A glutamate on one of the target's helices stands out at this site, with three residues of the starting nanobody gathered around it. The target is a transcription regulator TrmB N-terminal domain-containing protein from the TACK group. All structures and outcomes here are computed predictions, and real binding may differ.

Target sequence: MAKAANIKRKIQEEELLQILKEKGPLTRTELMEITGVPRTTLYDKLVKLILKGKVRKVPVKGNGRGRPKVYYEVVS

Starting nanobody: QVQLQESGGGLVQAGGSLRLSCAASGSSVRINPVTWYRQAPGKQREWVATMFSSGRILYASSVEGRFTLSRDNAKNTVYLQMNSLKPEDTAVYYCNLYRGGVDYWGQGTQVTVSS

In silico complex, binder last:
Amino acid sequence: MAKAANIKRKIQEEELLQILKEKGPLTRTELMEITGVPRTTLYDKLVKLILKGKVRKVPVKGNGRGRPKVYYEVVS
Amino acid sequence: QVQLQESGGGLVQAGGSLRLSCAASGSSVRINPVTWYRQAPGKQREWVATMFSSGRILYASSVEGRFTLSRDNAKNTVYLQMNSLKPEDTAVYYCNLYRGGVDYWGQGTQVTVSS
């Protein structure tokens, strides 16, 4: 199925949490690239998940040199 | 209008291999990032693998170790090498690019794995 229309993808908190469980830790950019959900929507959902204690920010993952990246991962 | 085109599908025996290609037609749109999905008859579309713009690659657990994504930047083409194929891999495979608020898909290529 080929689509060329502007599509604003949506995501529920539960879907985002599941993606992080399966594929995390991920940066917000990587989440956008997987989901097609706008970065601002992802930020809003991630903040809610962090406030609920379900997700945490991890400043560096596998980056031993250079500028740290922020990863998001589920809180076990 | 940019269209992605998948190729390389076909009929193969279990344990065999196929290499799928994803290319863009009629445009200078770079295929990056890229995601592969597949859809078997009667099932929901399933994520297979993503190559992020950074070059980092993730695979679904069902294909990890058997499938490999790669890219030829000179040809603006992405490849999905599928090894050790199983009947459960039978599906139409799609490449997808989301960029600049636009969602690009190909028409799909059929992969059929016989037991």

That glutamate is the target's E33. Numbering runs sequentially along each chain, without an antibody scheme. Every swap is made in the binder and judged against the parent sequence, the best design so far.

## Trial 1: position 53

In CDR2, S53 hydrogen bonds to the target's E33 through both backbone and side chain. What happens to binding with S to A at position 53?

It probably deteriorates, and no reliable pose emerges. Alanine lacks the hydroxyl, which suggests that the side-chain bond matters.

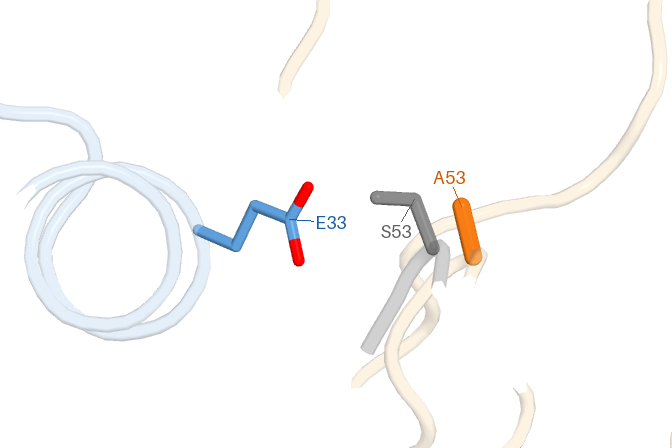
S to A at position 53, laid onto the parent's pose, with the old side chain gray, the new one orange and target E33 blue. In every panel, a dashed line is a polar contact in that particular model; only those that persist from model to model count as bonds in the text.

## Trial 2: positions 52 and 53

Next to S53, F52 rests against the target's L26, E30, E33 and I34. Would F to K at position 52 and S to N at position 53 give you a better binder?

No, a far worse one is predicted, with no dependable placement. Lysine is probably a poor substitute for a ring lying on nonpolar carbons, though the serine swap may share the blame.

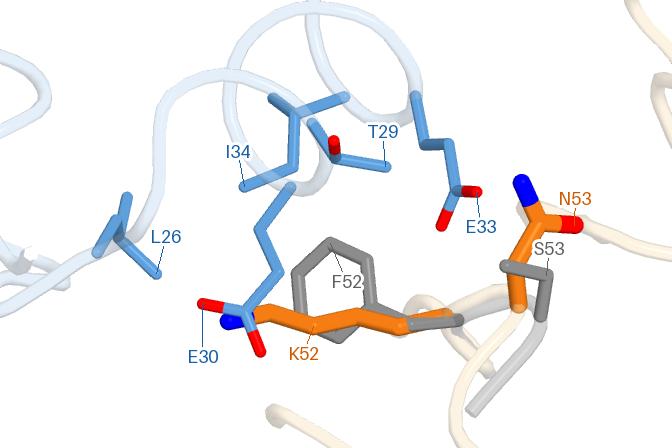
F to K at position 52 and S to N at position 53, overlaid on the parent's pose near target L26, E30, E33 and I34.

## Trial 3: positions 52 and 56

Like F52, the binder's R56 touches target E30. It forms a salt bridge there and also hydrogen bonds to the backbone of target P25. Will F to Y at position 52 and R to Q at position 56 let the binder engage more strongly?

No, far less strongly, by prediction, and the pose is uncertain. Glutamine cannot make a salt bridge, and tyrosine's hydroxyl may fit poorly.

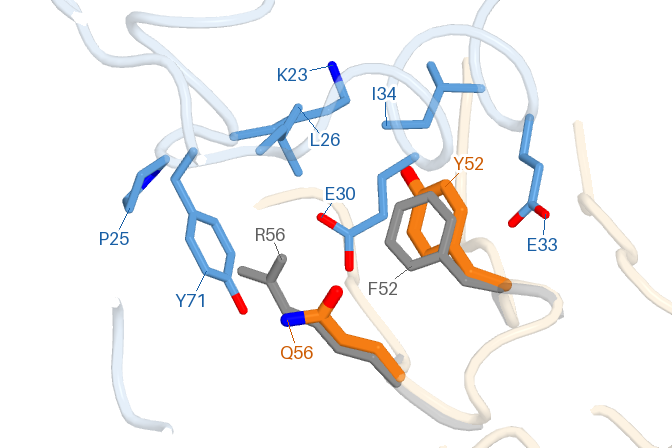
F to Y at position 52 and R to Q at position 56, overlaid on the parent's pose near target P25, L26, E30 and I34.

## Trial 4: positions 53 and 102

S53 bonds to target E33, while V102 in CDR3 touches target A4. How does binding respond to S to D at position 53 and V to L at position 102?

It probably weakens, leaving no clear pose. Aspartate may repel E33, but its effect cannot be separated from the leucine's.

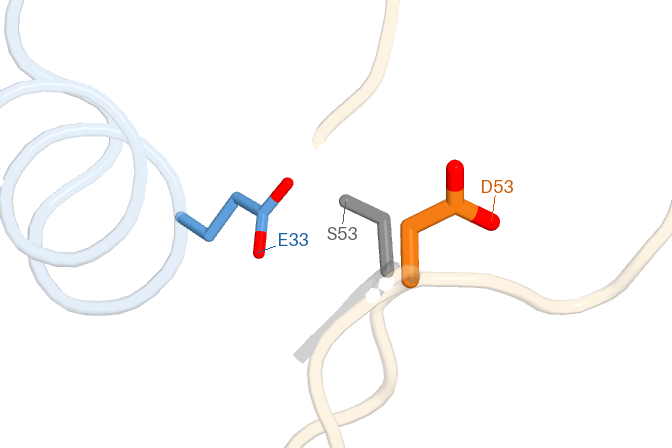
S to D at position 53, overlaid on the parent's pose beside target E33.

## Trial 5: positions 56 and 96

R56 holds the target's P25 and E30, whereas N96 in CDR3 has no lasting contact. Would ordering R to L at position 56 and N to D at position 96 get you a better binder?

No, expect a much worse one, with unresolved contacts. Leucine can make neither of arginine's polar bonds, a likely cause, although the aspartate could contribute.

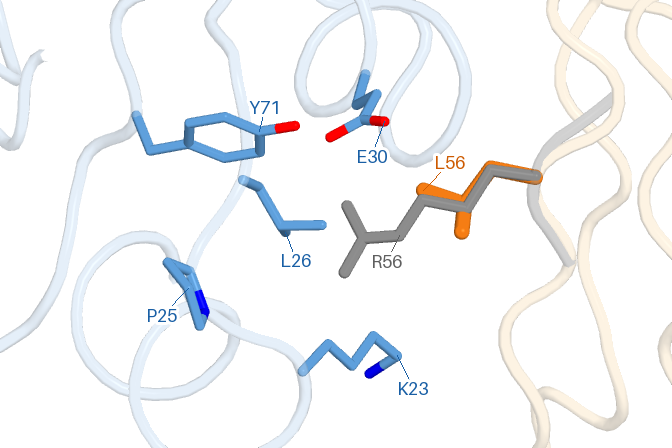
R to L at position 56, overlaid on the parent's pose near target P25, E30 and Y71.

## Trial 6: positions 52 and 56 again

F52 covers the patch around target L26 and I34, and R56 pairs with target E30. Will the binder hold more strongly with F to Y at position 52 and R to K at position 56?

No, the predicted hold is far weaker, without a settled pose. Keeping the positive charge is not enough in this pair. Lysine may lack arginine's reach and bonding geometry, or the tyrosine shared with trial 3 may be responsible.

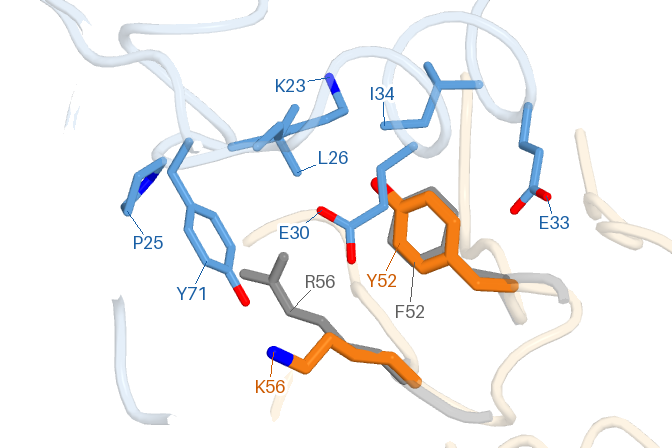
F to Y at position 52 and R to K at position 56, overlaid on the parent's pose near target P25, L26, E30 and I34.

## Trial 7: positions 52 and 98

While F52 lies against the target helix, Y98 in CDR3 touches target G36 and bonds to its backbone. What happens with F to M at position 52 and Y to G at position 98?

Binding probably declines, and the new contacts are uncertain. Methionine is nonpolar but may not reproduce a flat ring's packing. Glycine's part is unknown.

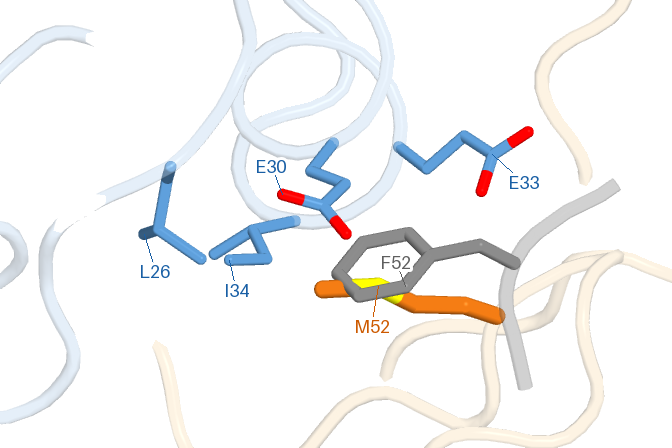
F to M at position 52, with target L26, E30, E33 and I34.

## Trial 8: positions 52 and 101

F52 touches both E30 and E33 of the target, and G101 in CDR3 grazes target N6 and I7. Would F to D at position 52 and G to A at position 101 make a better binder?

No, the prediction is far worse and offers no firm pose. The likelier cause is aspartate, which removes the ring and brings negative charge toward two glutamates.

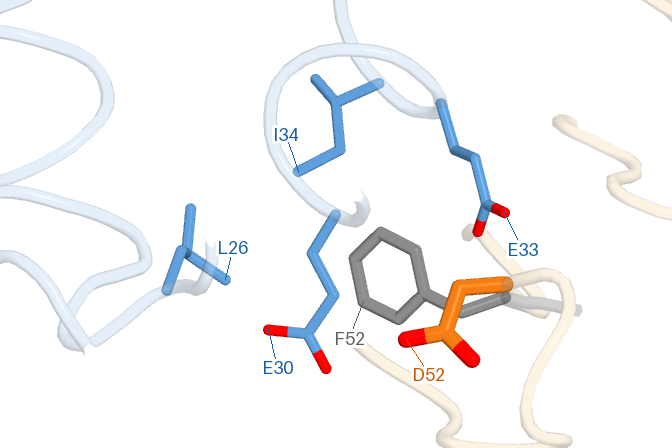
F to D at position 52, overlaid on the parent's pose near target L26, E30, E33 and I34.

## Trial 9: positions 33 and 50

P33 in CDR1 leans on target E33, and T50 in CDR2 just brushes target I34. Will P to L at position 33 and T to E at position 50 let the binder engage more strongly?

Yes, more strongly, as modelled, and both swaps join the parent sequence. L33 still touches E33, and E50 forms a salt bridge with target K23. The pose shifts, and the binder's D103 loses its salt bridge to target R9. The new charge pair plausibly explains the gain, but neither swap is tested alone.

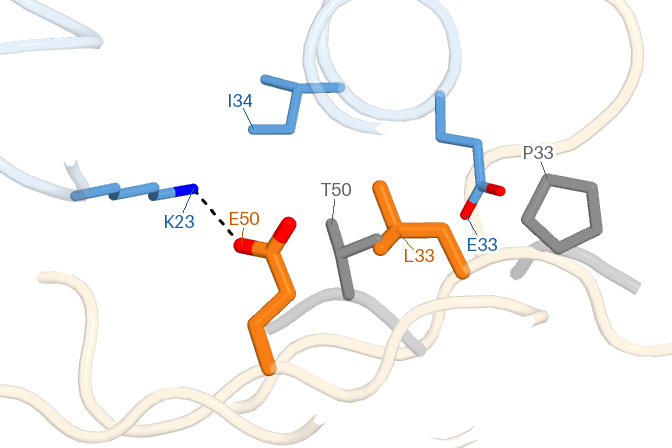
P to L at position 33 and T to E at position 50, with target K23, E33 and I34.

## Trial 10: positions 52 and 53 again

F52 and S53 still meet the target helix around E30 and E33. What happens to binding with F to R at position 52 and S to K at position 53?

It probably deteriorates sharply, and the binder finds no convincing position. Positive charges near the glutamates apparently cannot make up for the ring's packing and the serine's bond.

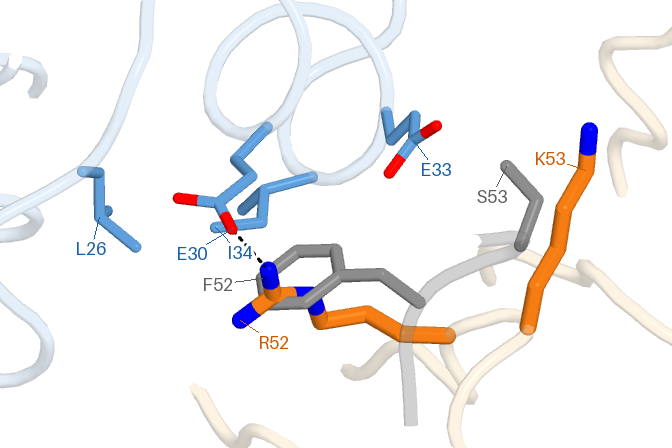
F to R at position 52 and S to K at position 53, with target L26, E30, E33 and I34.

## Trial 11: positions 53 and 56

S53 bonds to target E33, and R56 to target P25 and E30. Would you get a better binder from S to A at position 53 and R to Y at position 56?

No, a far worse one is expected, with its pose in doubt. The alanine already hurts alone in trial 1, and losing arginine's salt bridge probably adds to the cost.

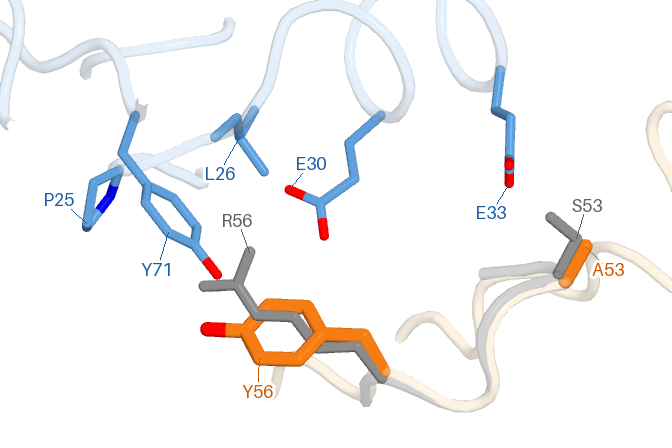
S to A at position 53 and R to Y at position 56, overlaid on the parent's pose near target P25, E30 and E33.

## Trial 12: positions 52 and 104

F52 sits against target L26 and I34, while Y104 in CDR3 hardly reaches target A2. Will F to L at position 52 and Y to F at position 104 strengthen engagement?

No, predicted engagement is much weaker, with no trustworthy pose. Since Y104 is peripheral, the result hints that nonpolar character alone is insufficient at position 52.

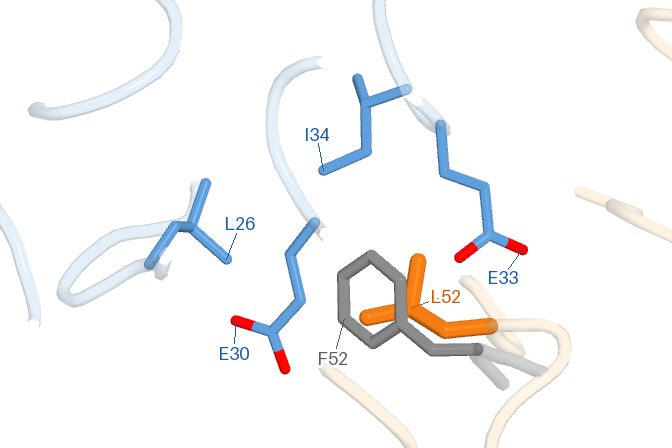
F to L at position 52, with target L26, E30, E33 and I34.

## Trial 13: position 98

The binder's Y98 now lies against target T35 and G36 and bonds to the backbone of T35. What does Y to N at position 98 do to binding?

Binding probably improves, and the swap is carried forward. N98 has no consistent target contact, while the binder's R56 gains packing against target Y71. A smaller side chain may let the binder settle better, though the contacts do not fully explain the gain.

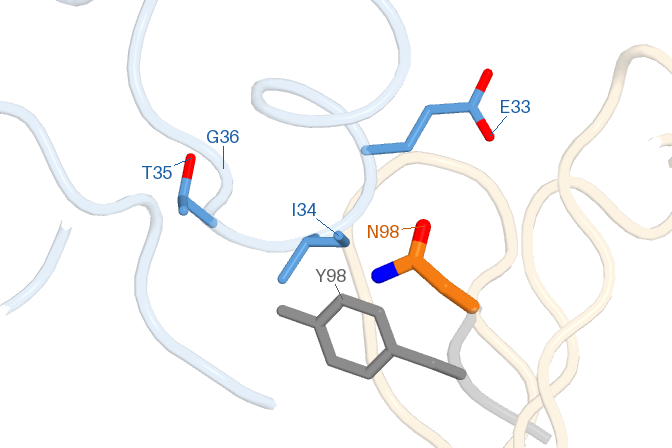
Y to N at position 98, with target E33, I34, T35 and G36.

## Trial 14: positions 31 and 103

I31 in CDR1 makes no regular contact, and D103 in CDR3 touches target A5. Would ordering I to D at position 31 and D to Q at position 103 give you a better binder?

Yes, a better one is predicted, and both swaps enter the parent sequence. Neither new residue stays in touch with the target, but the binder's N98 gains a hydrogen bond to the backbone of target I34. The benefit seems indirect and cannot be assigned to either swap.

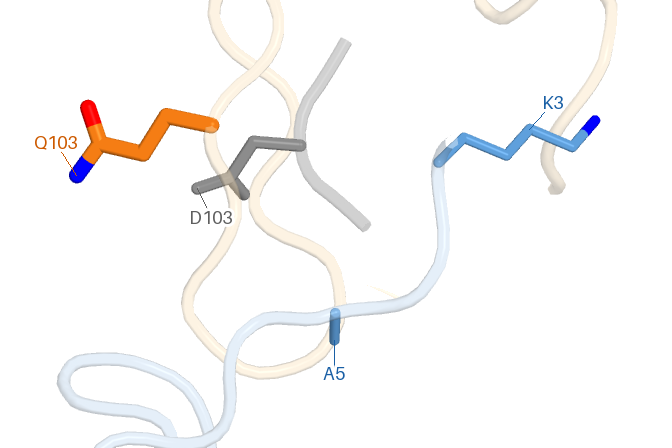
D to Q at position 103, with target K3 and A5.

## Trial 15: positions 33 and 56

The binder's L33 touches target E33 and I34, and R56 spans target P25, E30 and Y71. Will the binder engage more strongly with L to F at position 33 and R to Y at position 56?

No, far less strongly in the prediction, with no well-defined pose. Tyrosine again removes the salt bridge, a probable cause, and the larger ring at position 33 may crowd the helix.

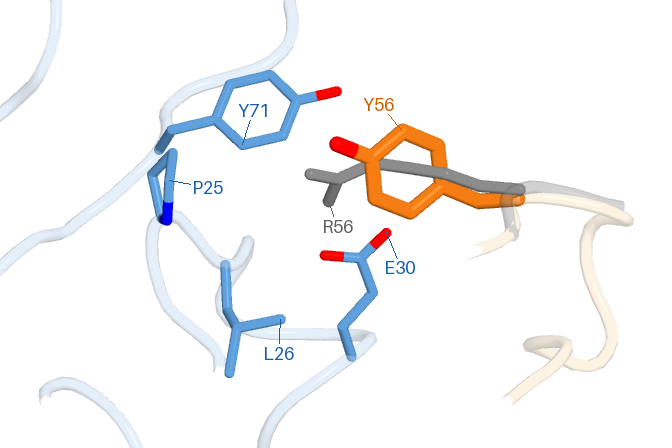
R to Y at position 56, overlaid on the parent's pose near target P25, L26, E30 and Y71.

## Trial 16: positions 52 and 58

F52 covers the stretch from target L26 to I34, and L58 in CDR2 skims target K23 and L26. What happens with F to V at position 52 and L to V at position 58?

Binding probably falls steeply, and the placement is unreliable. Valine is likely too short to cover the ring's patch, though shortening L58 may also matter.

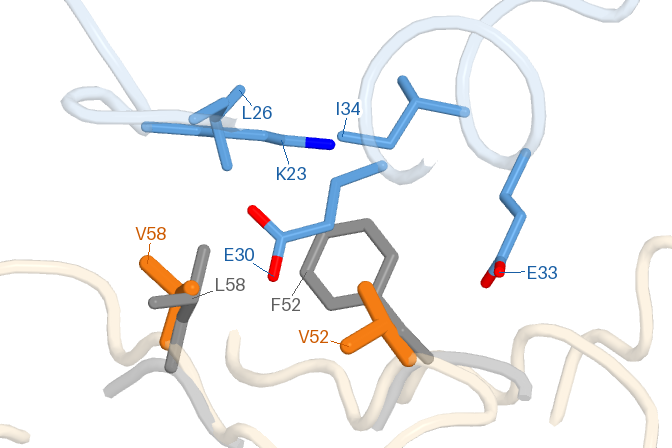
F to V at position 52 and L to V at position 58, with target K23, L26, E30, E33 and I34.

## What the target favors

The best design is the one from trial 14: QVQLQESGGGLVQAGGSLRLSCAASGSSVRDNLVTWYRQAPGKQREWVAEMFSSGRILYASSVEGRFTLSRDNAKNTVYLQMNSLKPEDTAVYYCNLNRGGVQYWGQGTQVTVSS

It carries I to D at position 31, P to L at position 33, T to E at position 50, Y to N at position 98 and D to Q at position 103. It is predicted to be far better than the start, with moderate confidence in its interface.

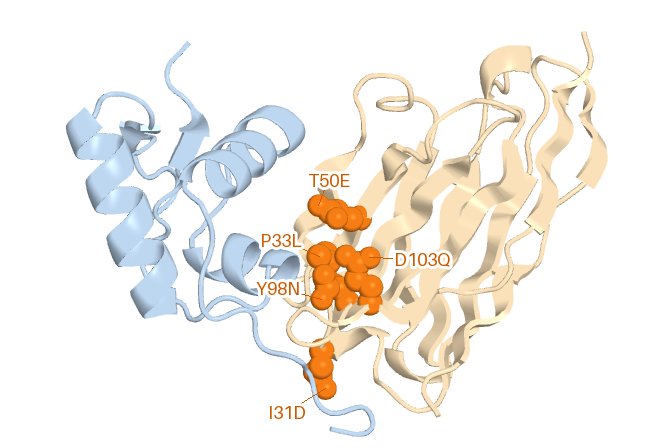
The final complex, with the target pale blue, the binder pale orange and side chains that differ from the start as orange spheres.

The predictions favor keeping three CDR2 residues: phenylalanine at 52 against target L26, E30, E33 and I34, serine at 53 bonding to target E33, and arginine at 56 reaching target P25, E30 and Y71. Every trial that changes any of them fares worse, although only the serine is tested alone.

Around this core, they favor glutamate at 50 opposite target K23, together with leucine at 33 against the helix, and asparagine over tyrosine at 98. Framework W47 meets target E22 and K23, and V102 touches target A5. On this evidence, avoid trading the core's ring, hydroxyl or arginine even for similar or positively charged side chains, and look for gains at the surrounding positions.